Side-chain substitutions in a minibinder against a PPOX class probable F420-dependent enzyme

The target is a PPOX class probable F420-dependent enzyme from Actinomycetes, or possibly one domain of it: MVGKPEAVQLDNATRMLVEGKNFATVATLNADGSPHTSVVWLDADDGAVVFSTTTNRRKGRNLARDPRVSLTVIDAENPYRTVDIAGIAELIDDPEKTLPMRLSHKYVDADPPLEPNTVHRLIVRVTPHRITGFTGTRS

The starting design is a minibinder of 92 residues: SGIDYYELLIVVLKAPPSQYEALGKSFRKKARSSYRKLMKDGYDEHVLYDLKMVRFLIEQLAKKSGLPSIYDVLEEVERYVAIGEEMERAAQ

The two are predicted to dock like this:
């Protein structure tokens, strides 16, 4: 069966929310199918949404098993402006820890502390397959 | 295991002014706990990392709040980090 939905482009409004200094709630699936949520920093990357995690974090382990992911981004300046992104995650090794550095500068304009070599960073690259939500407008 | 300090940093960045002093006290307590572990058990890479991350949280809280009391916490914790880094150099 054709089970893979087509990728959806980030429209300008969605891209602006993702590129802004807004927080996202990320939903992933535990092994038993129950949801897990957490809050992340994120950014846009060539039509995708990216955030950082580690191999040992629950969301990292969940996405390694089941790549389905949903995100909600809420505009920090207007909480009625939201976007919901459902997609498929690709986990990309980040041995140079480039994404934590990029996100730390985006959100707090500072270098993050150096992590021990035993912390294994991942870029979670989410290809959107459905984008909804808005400022009260239709999708 | 360990704490995802980026999730805690989001808590700091969202904190209302009414929480600044309580967060400062909590972070001081966490830093003191990590420092005591280093003094008791010797250098441990993960304990020093925890301490440095708490220092980073306090730095952001200090910058956001502008409160002298939070800068006092930062000054105390900077001393702990300095000692921990010296322990690291001695261990290597």
């Amino acid at each position: 069966m054709v089970g893979k939905p087509e990728a959806v482009q980030l429209d300008n409004a969605t891209r602006m929310l993702v590129e802004g200094k807004n927080f996202a709630t990320v939903a992933t699936l535990n092994a038993d199918g129950s949801p897990h949520t957490s809050v992340v920093w994120l950014d846009a990357d060539d039509g995708a949404v990216v955030f950082s995690t580690t191999t040992n974090r629950r969301k990292g382990r969940n996405l390694a098993r089941d790549p389905r992911v949903s995100l909600t981004v809420i505009d920090a300046e207007n909480p009625y402006r939201t976007v919901d992104i459902a997609g498929i995650a690709e986990l990309i090794d980040d041995p140079e820890k480039t994404l934590p550095m990029r996100l730390s500068h985006k959100y707090v304009d500072a270098d993050p502390p150096l992590e021990p070599n035993t912390v294994h960073r991942l870029i979670v690259r989410v290809t959107p397959h459905r984008i909804t939500g808005f400022t009260g407008t239709r999708s | 295991s360990g704490i995802d300090y980026y999730e805690l940093l989001i808590v700091v960045l969202k904190a209302p002014p009414s929480q600044y002093e309580a967060l400062g006290k909590s972070f001081r307590k966490k830093a003191r706990s990590s420092y005591r572990k280093l003094m008791k058990d010797g250098y441990d890479e993960h304990v020093l990392y925890d301490l440095k991350m708490v220092r980073f949280l306090i730095e952001q809280l200090a910058k956001k709040s502008g409160l002298p009391s939070i800068y006092d916490v930062l000054e105390e914790v900077e001393r702990y980090v300095a000692i921990g880094e010296e322990m690291e150099r001695a261990a290597q």

The site spans strands, helices and loops of the target. Binder helix 1 lies against target F23, V39, V40, W41 and V108, with the binder's N-terminal end near the positively charged target residues R57, K59 and R121. Binder helix 3 follows a proline-rich target loop running from A110 to T118.

All structures and binding outcomes here are computed, and none is measured. Each mutant carries one substitution in the binder and is compared with the parent, meaning the best design so far.

Q: Binder D4, in the loop before helix 1, rests against target R57. What does D4→S do?

A: The mutant is predicted to bind worse, so D4 stays. It cannot be placed reliably on the target, which leaves the serine's contacts unknown. Losing a negative charge beside a basic patch is a plausible cause.

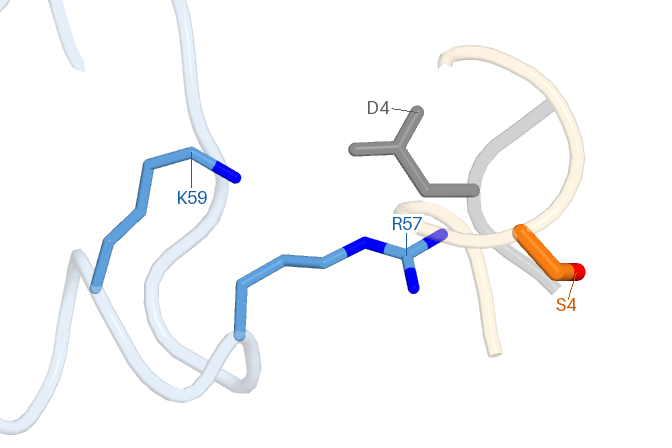
D4→S overlaid on the parent's pose, with the old side chain in gray, the new one in orange and target R57 and K59 in blue. Here and below, any dashes link polar atoms that lie close in one sampled model; the text goes by what most predictions agree on, which may be fewer bonds.

Q: In helix 1, binder L13 touches target F23 and V108. How does L13→Y fare?

A: It is predicted to bind worse, and the parent is unchanged. No dependable bound arrangement emerges, but a tyrosine ring may be too bulky for the space between these target residues.

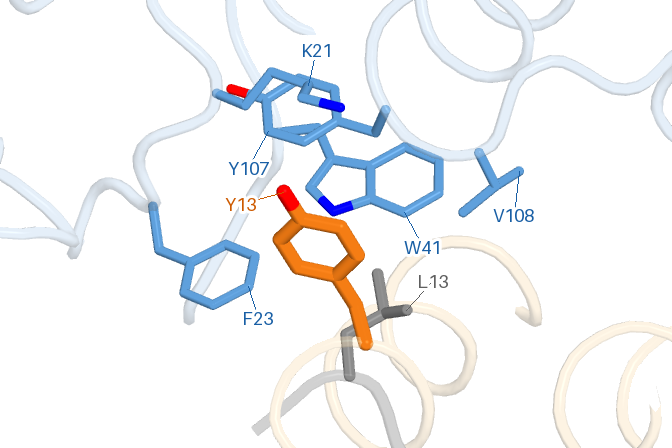
L13→Y among target K21, F23, W41, Y107 and V108.

Q: Binder M53, in helix 3, lies against target P113. What follows from M53→F?

A: This mutant is predicted to bind far better and becomes the parent. F53 meets the same proline, while binder Y49 loses its hydrogen bond to target E115. Aromatic faces stack well on proline rings, so phenylalanine probably gives P113 a broader, firmer surface than flexible methionine does.

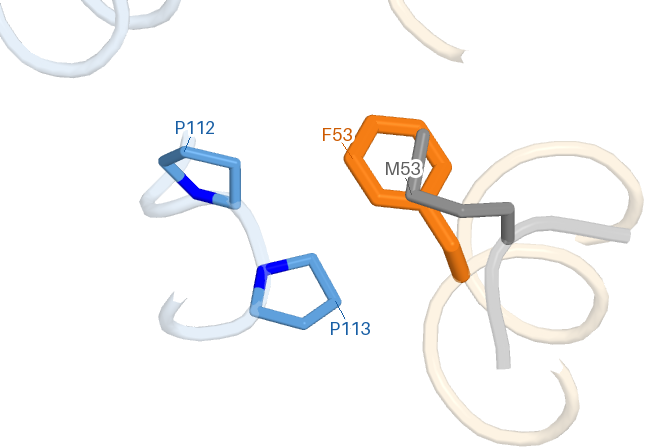
M53→F beside target P112 and P113.

Q: At the tip of the chain, binder S1 only grazes target N56. What is the effect of S1→N?

A: Predicted binding is about the same, and S1 is retained. The asparagine finds no lasting contact with the target, as might be expected at the fringe of the site.

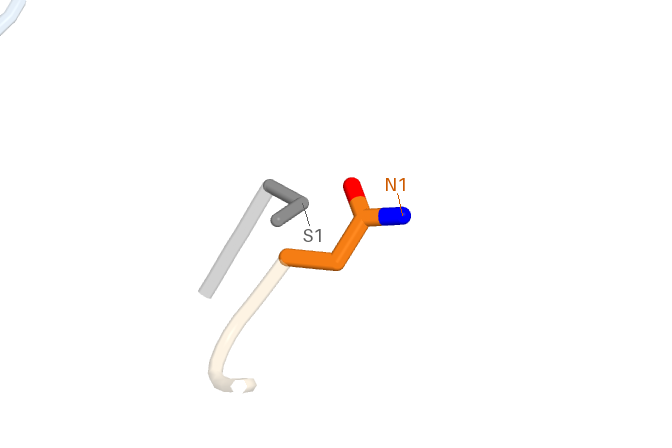
S1→N, with no target residue near enough to be drawn.

Q: Binder K14, in helix 1, leans on target F23. What happens with K14→L?

A: The mutant is predicted to bind about as well as the parent, which keeps its lysine. Leucine also touches F23. The hydrocarbon stretch of lysine may already supply whatever nonpolar contact is useful here.

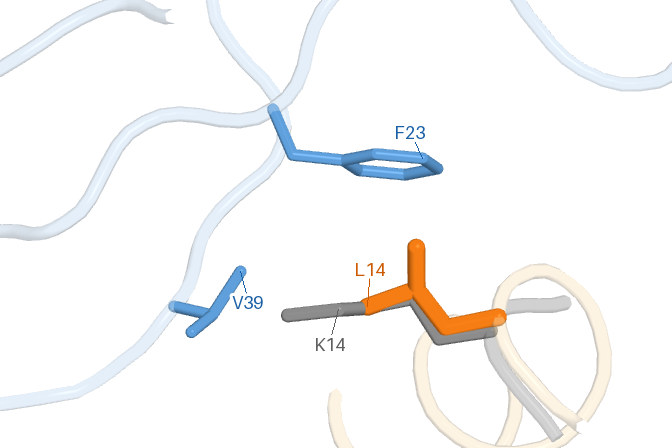
K14→L near target F23 and V39.

Q: In helix 3, binder Q60 contacts target V108. How does Q60→N compare?

A: It is predicted to bind better, so the parent now carries both F53 and N60. Asparagine keeps the amide on a side chain one carbon shorter and still contacts V108. It may fit more neatly, but the contacts alone do not explain the gain.

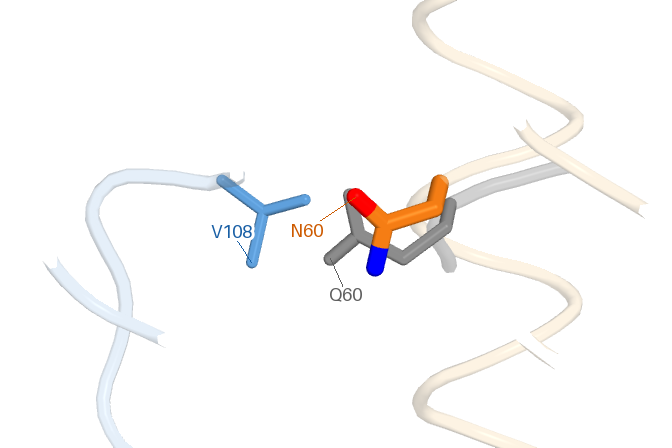
Q60→N next to target V108.

Q: In this parent, binder E7 on helix 1 forms salt bridges with target R57 and K59. What does E7→W do?

A: The mutant is predicted to bind far worse and is set aside. Tryptophan lies against target V39 but cannot replace the salt bridges. Binder D4 also loses its bridge to target R121, and binder Y6 leaves target P100 and P112. New contacts from binder L9 and K63 to target V108 do not compensate, which suggests that charge pairing helps seat this end of the helix.

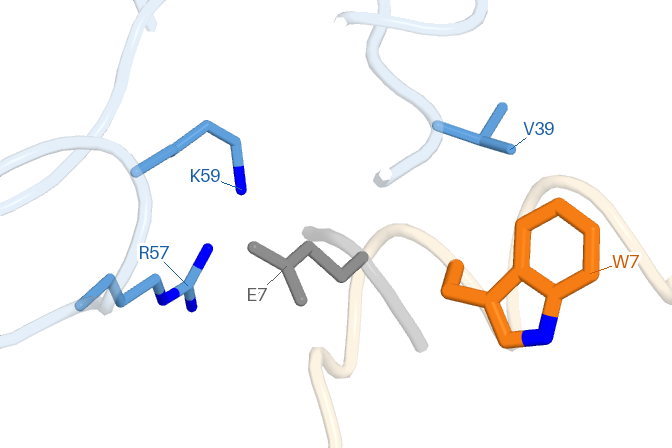
E7→W with target V39, R57 and K59.

Q: Binder F53 sits on target P113. With N60 in place, what comes of the reversal F53→M?

A: With methionine back, the design is predicted to bind worse, and F53 stays. M53 still reaches P113, though binder Y6 loses contact with target P100. The comparison favors phenylalanine in both directions, supporting the idea that a ring suits this proline.

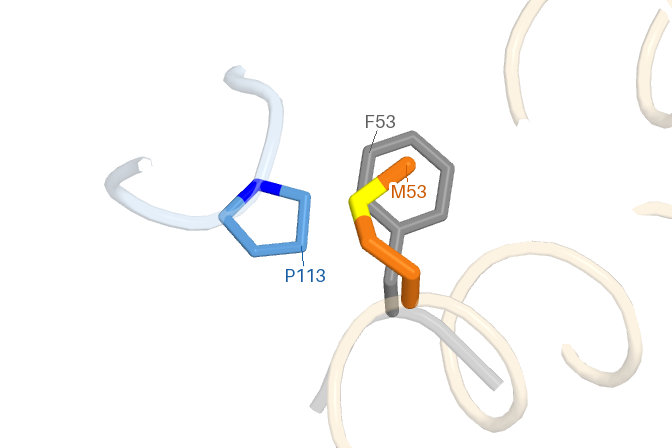
F53→M beside target P113.

Q: Binder K14 still contacts target F23. How does K14→Y fare?

A: This mutant is predicted to bind worse and is not kept. Tyrosine touches F23, and binder K63 gains a hydrogen bond to the backbone of target V108. These contacts do not account for the decline, although a rigid ring may be harder to accommodate than lysine or leucine.

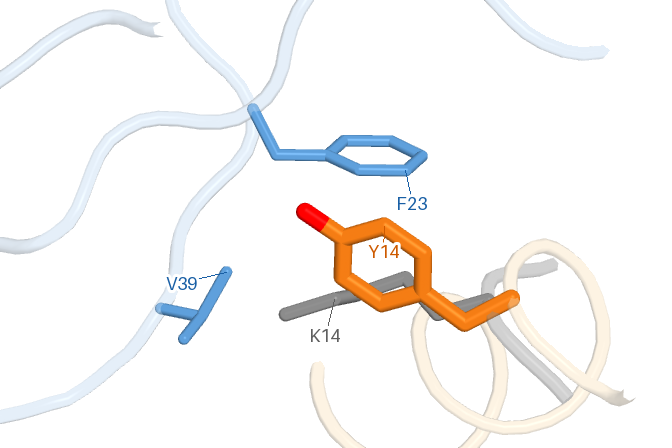
K14→Y near target F23 and V39.

Q: Binder D4 now lies against target R57 and forms a salt bridge with target R121. What happens with D4→T?

A: The threonine mutant is predicted to bind worse, so aspartate remains. T4 only brushes R57 and makes no salt bridge. The backbone hydrogen bond from binder G2 to R57 disappears, as do the contacts of binder Y6 with target P100 and R121, while binder K63 gains a hydrogen bond to the target V108 backbone. As with serine, the missing charge may loosen the N-terminal loop.

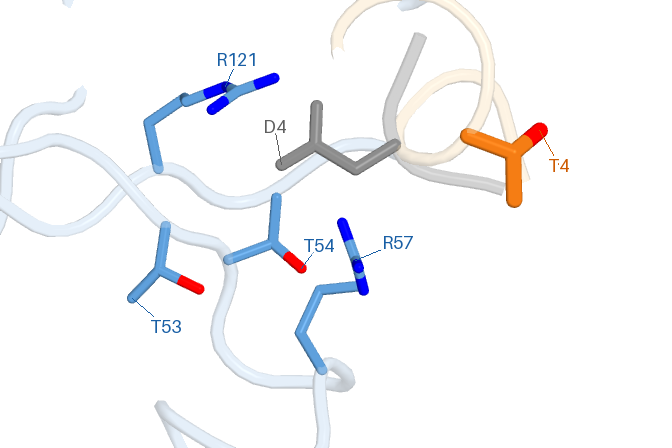
D4→T with target T53, T54, R57 and R121.

Q: Binder E7 pairs with target R57 and K59. What is the result of E7→Y?

A: It is predicted to bind far worse, and E7 is retained. Like tryptophan, tyrosine trades the salt bridges for contact with target V39. Binder D4 switches its salt bridge from target R121 to R57, and binder Y6 loses target P100 and R121. Lost charge is the likely problem, though neither mutant separates it from added bulk.

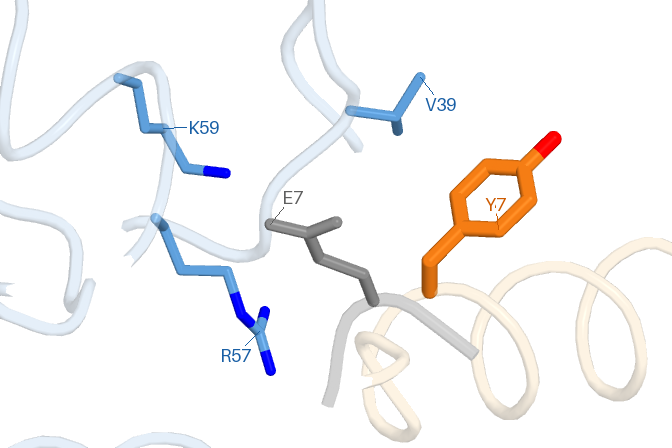
E7→Y with target V39, R57 and K59.

Q: The long side chain of binder K14 reaches target F23. What does shortening it by K14→A do?

A: Predicted binding is essentially unchanged, and the parent stays as it is. Alanine scarcely reaches F23, so the lysine's contact with that ring appears to contribute little.

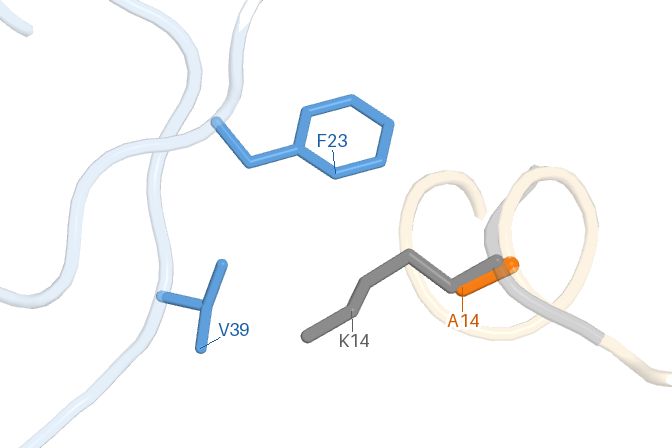
K14→A near target F23 and V39.

Q: What about K14→F, at the same binder position against target F23?

A: The mutant is predicted to bind far worse and is dropped. Its placement on the target is too uncertain to assign contacts. Together with tyrosine, it suggests that aromatic bulk fits poorly here, though why phenylalanine costs more is unclear.

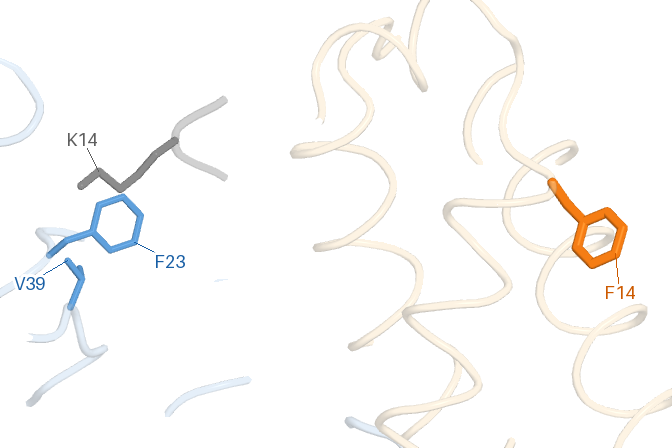
K14→F overlaid on the parent's pose, with target F23 and V39.

Q: In the current parent, binder L13 touches target F23, W41 and V108. How does L13→Q compare?

A: It is predicted to bind better, and Q13 joins F53 and N60 in the parent. Glutamine keeps those neighbors and adds a hydrogen bond to W41, whose ring NH can donate to an amide oxygen. That bond probably explains the gain, which comes despite the loss of the salt bridges from binder D4 to target R121 and from binder E7 to target R57.

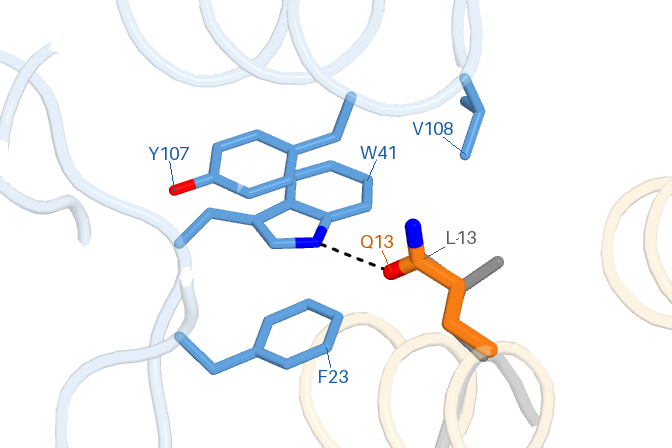
L13→Q among target F23, W41, Y107 and V108.

Q: Binder Y6, in helix 1, nestles against target W41, P100 and P112. What follows from Y6→R?

A: With arginine the design is predicted to bind far worse, so Y6 stays. No trustworthy model of the complex results. A flexible, charged side chain is probably a poor match for tryptophan and proline rings, and nearby target R121 may repel it.

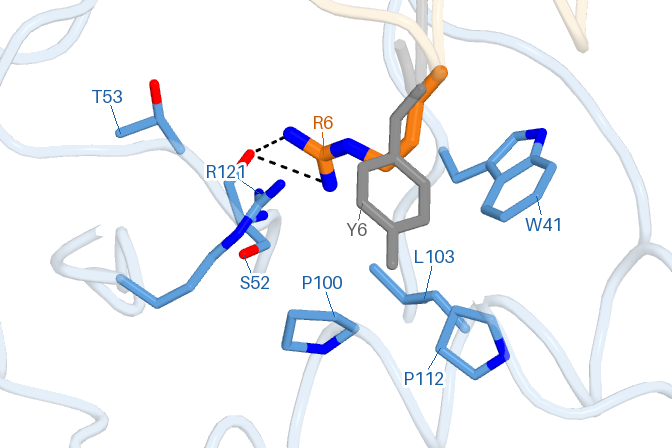
Y6→R with target residues including W41, P100, P112 and R121.

Q: What does Y6→L do in the same spot, where the binder's tyrosine meets target W41, P100 and P112?

A: This mutant is also predicted to bind far worse and is not carried forward. Leucine touches target W41, P100 and R121 but misses P112, and binder F56 loses target V108. Salt bridges return from binder D4 to R121 and from binder E7 to target R57, and binder L9 gains V108, without making up the loss. Nonpolar character alone seems insufficient, and the position probably needs tyrosine's reach and flat ring.

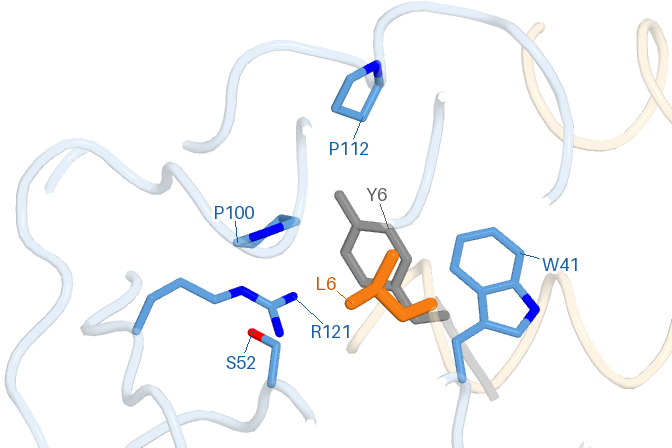
Y6→L with target W41, S52, P100, P112 and R121.

Q: In this parent, binder D4 rests on target R57 without a salt bridge. How does D4→V fare?

A: It is predicted to bind worse, leaving the parent unchanged. Valine still touches R57, but binder G2 loses its backbone hydrogen bond to that residue. Binder Y6 and K52 also part from target P100 and P113, respectively. Serine, threonine and valine all lack a negative charge, which may help near this basic patch even without a direct salt bridge.

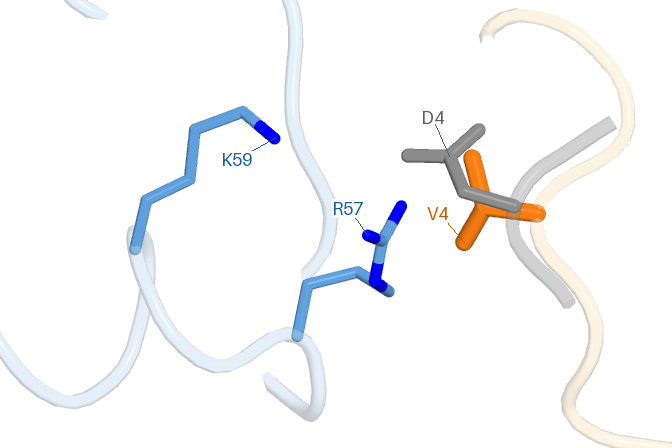
D4→V beside target R57 and K59.

The best design overall combines L13→Q, M53→F and Q60→N. It is predicted to bind far better than the starting design, and its interface is modelled with confidence.

Its sequence is: SGIDYYELLIVVQKAPPSQYEALGKSFRKKARSSYRKLMKDGYDEHVLYDLKFVRFLIENLAKKSGLPSIYDVLEEVERYVAIGEEMERAAQ

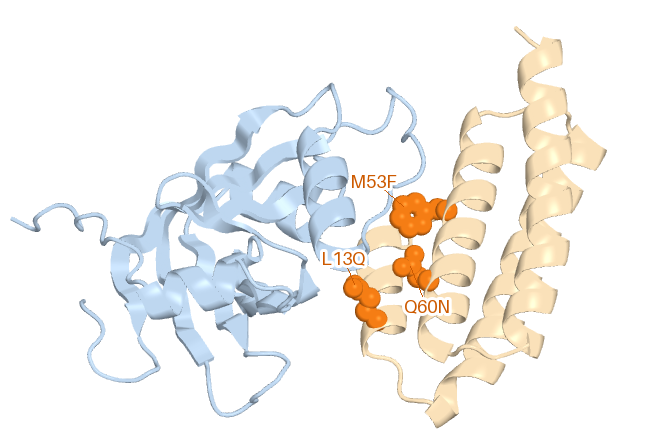
The whole final complex, with the target in pale blue, the binder in pale orange and the side chains that differ from the start as orange spheres.

At the target's basic patch, the predictions favor acidic binder residues: aspartate at position 4 beside target R57, and glutamate at 7 paired with target K59. On the rest of helix 1 they favor tyrosine at 6, against target W41, P100 and P112, and glutamine at 13, which both contacts the nonpolar surface and hydrogen bonds to W41. On helix 3 they favor phenylalanine at 53 over target P113, and asparagine at 60 beside target V108. Binder I10 covers the target's nonpolar strand residues and binder Y49 and F56 line its proline-rich loop, but no mutant tests them.

The substitutions to avoid, by the same predictions, are small neutral residues at binder position 4, arginine or leucine at 6, aromatic rings at 7 or 14, and tyrosine at 13. There is more freedom at position 1, which accepts asparagine, and at 14, where lysine, leucine and alanine serve about equally. Aromatic side chains appear to pay off on this target where they meet its prolines, while its charged and hydrogen-bonding groups are better served by matching polar partners.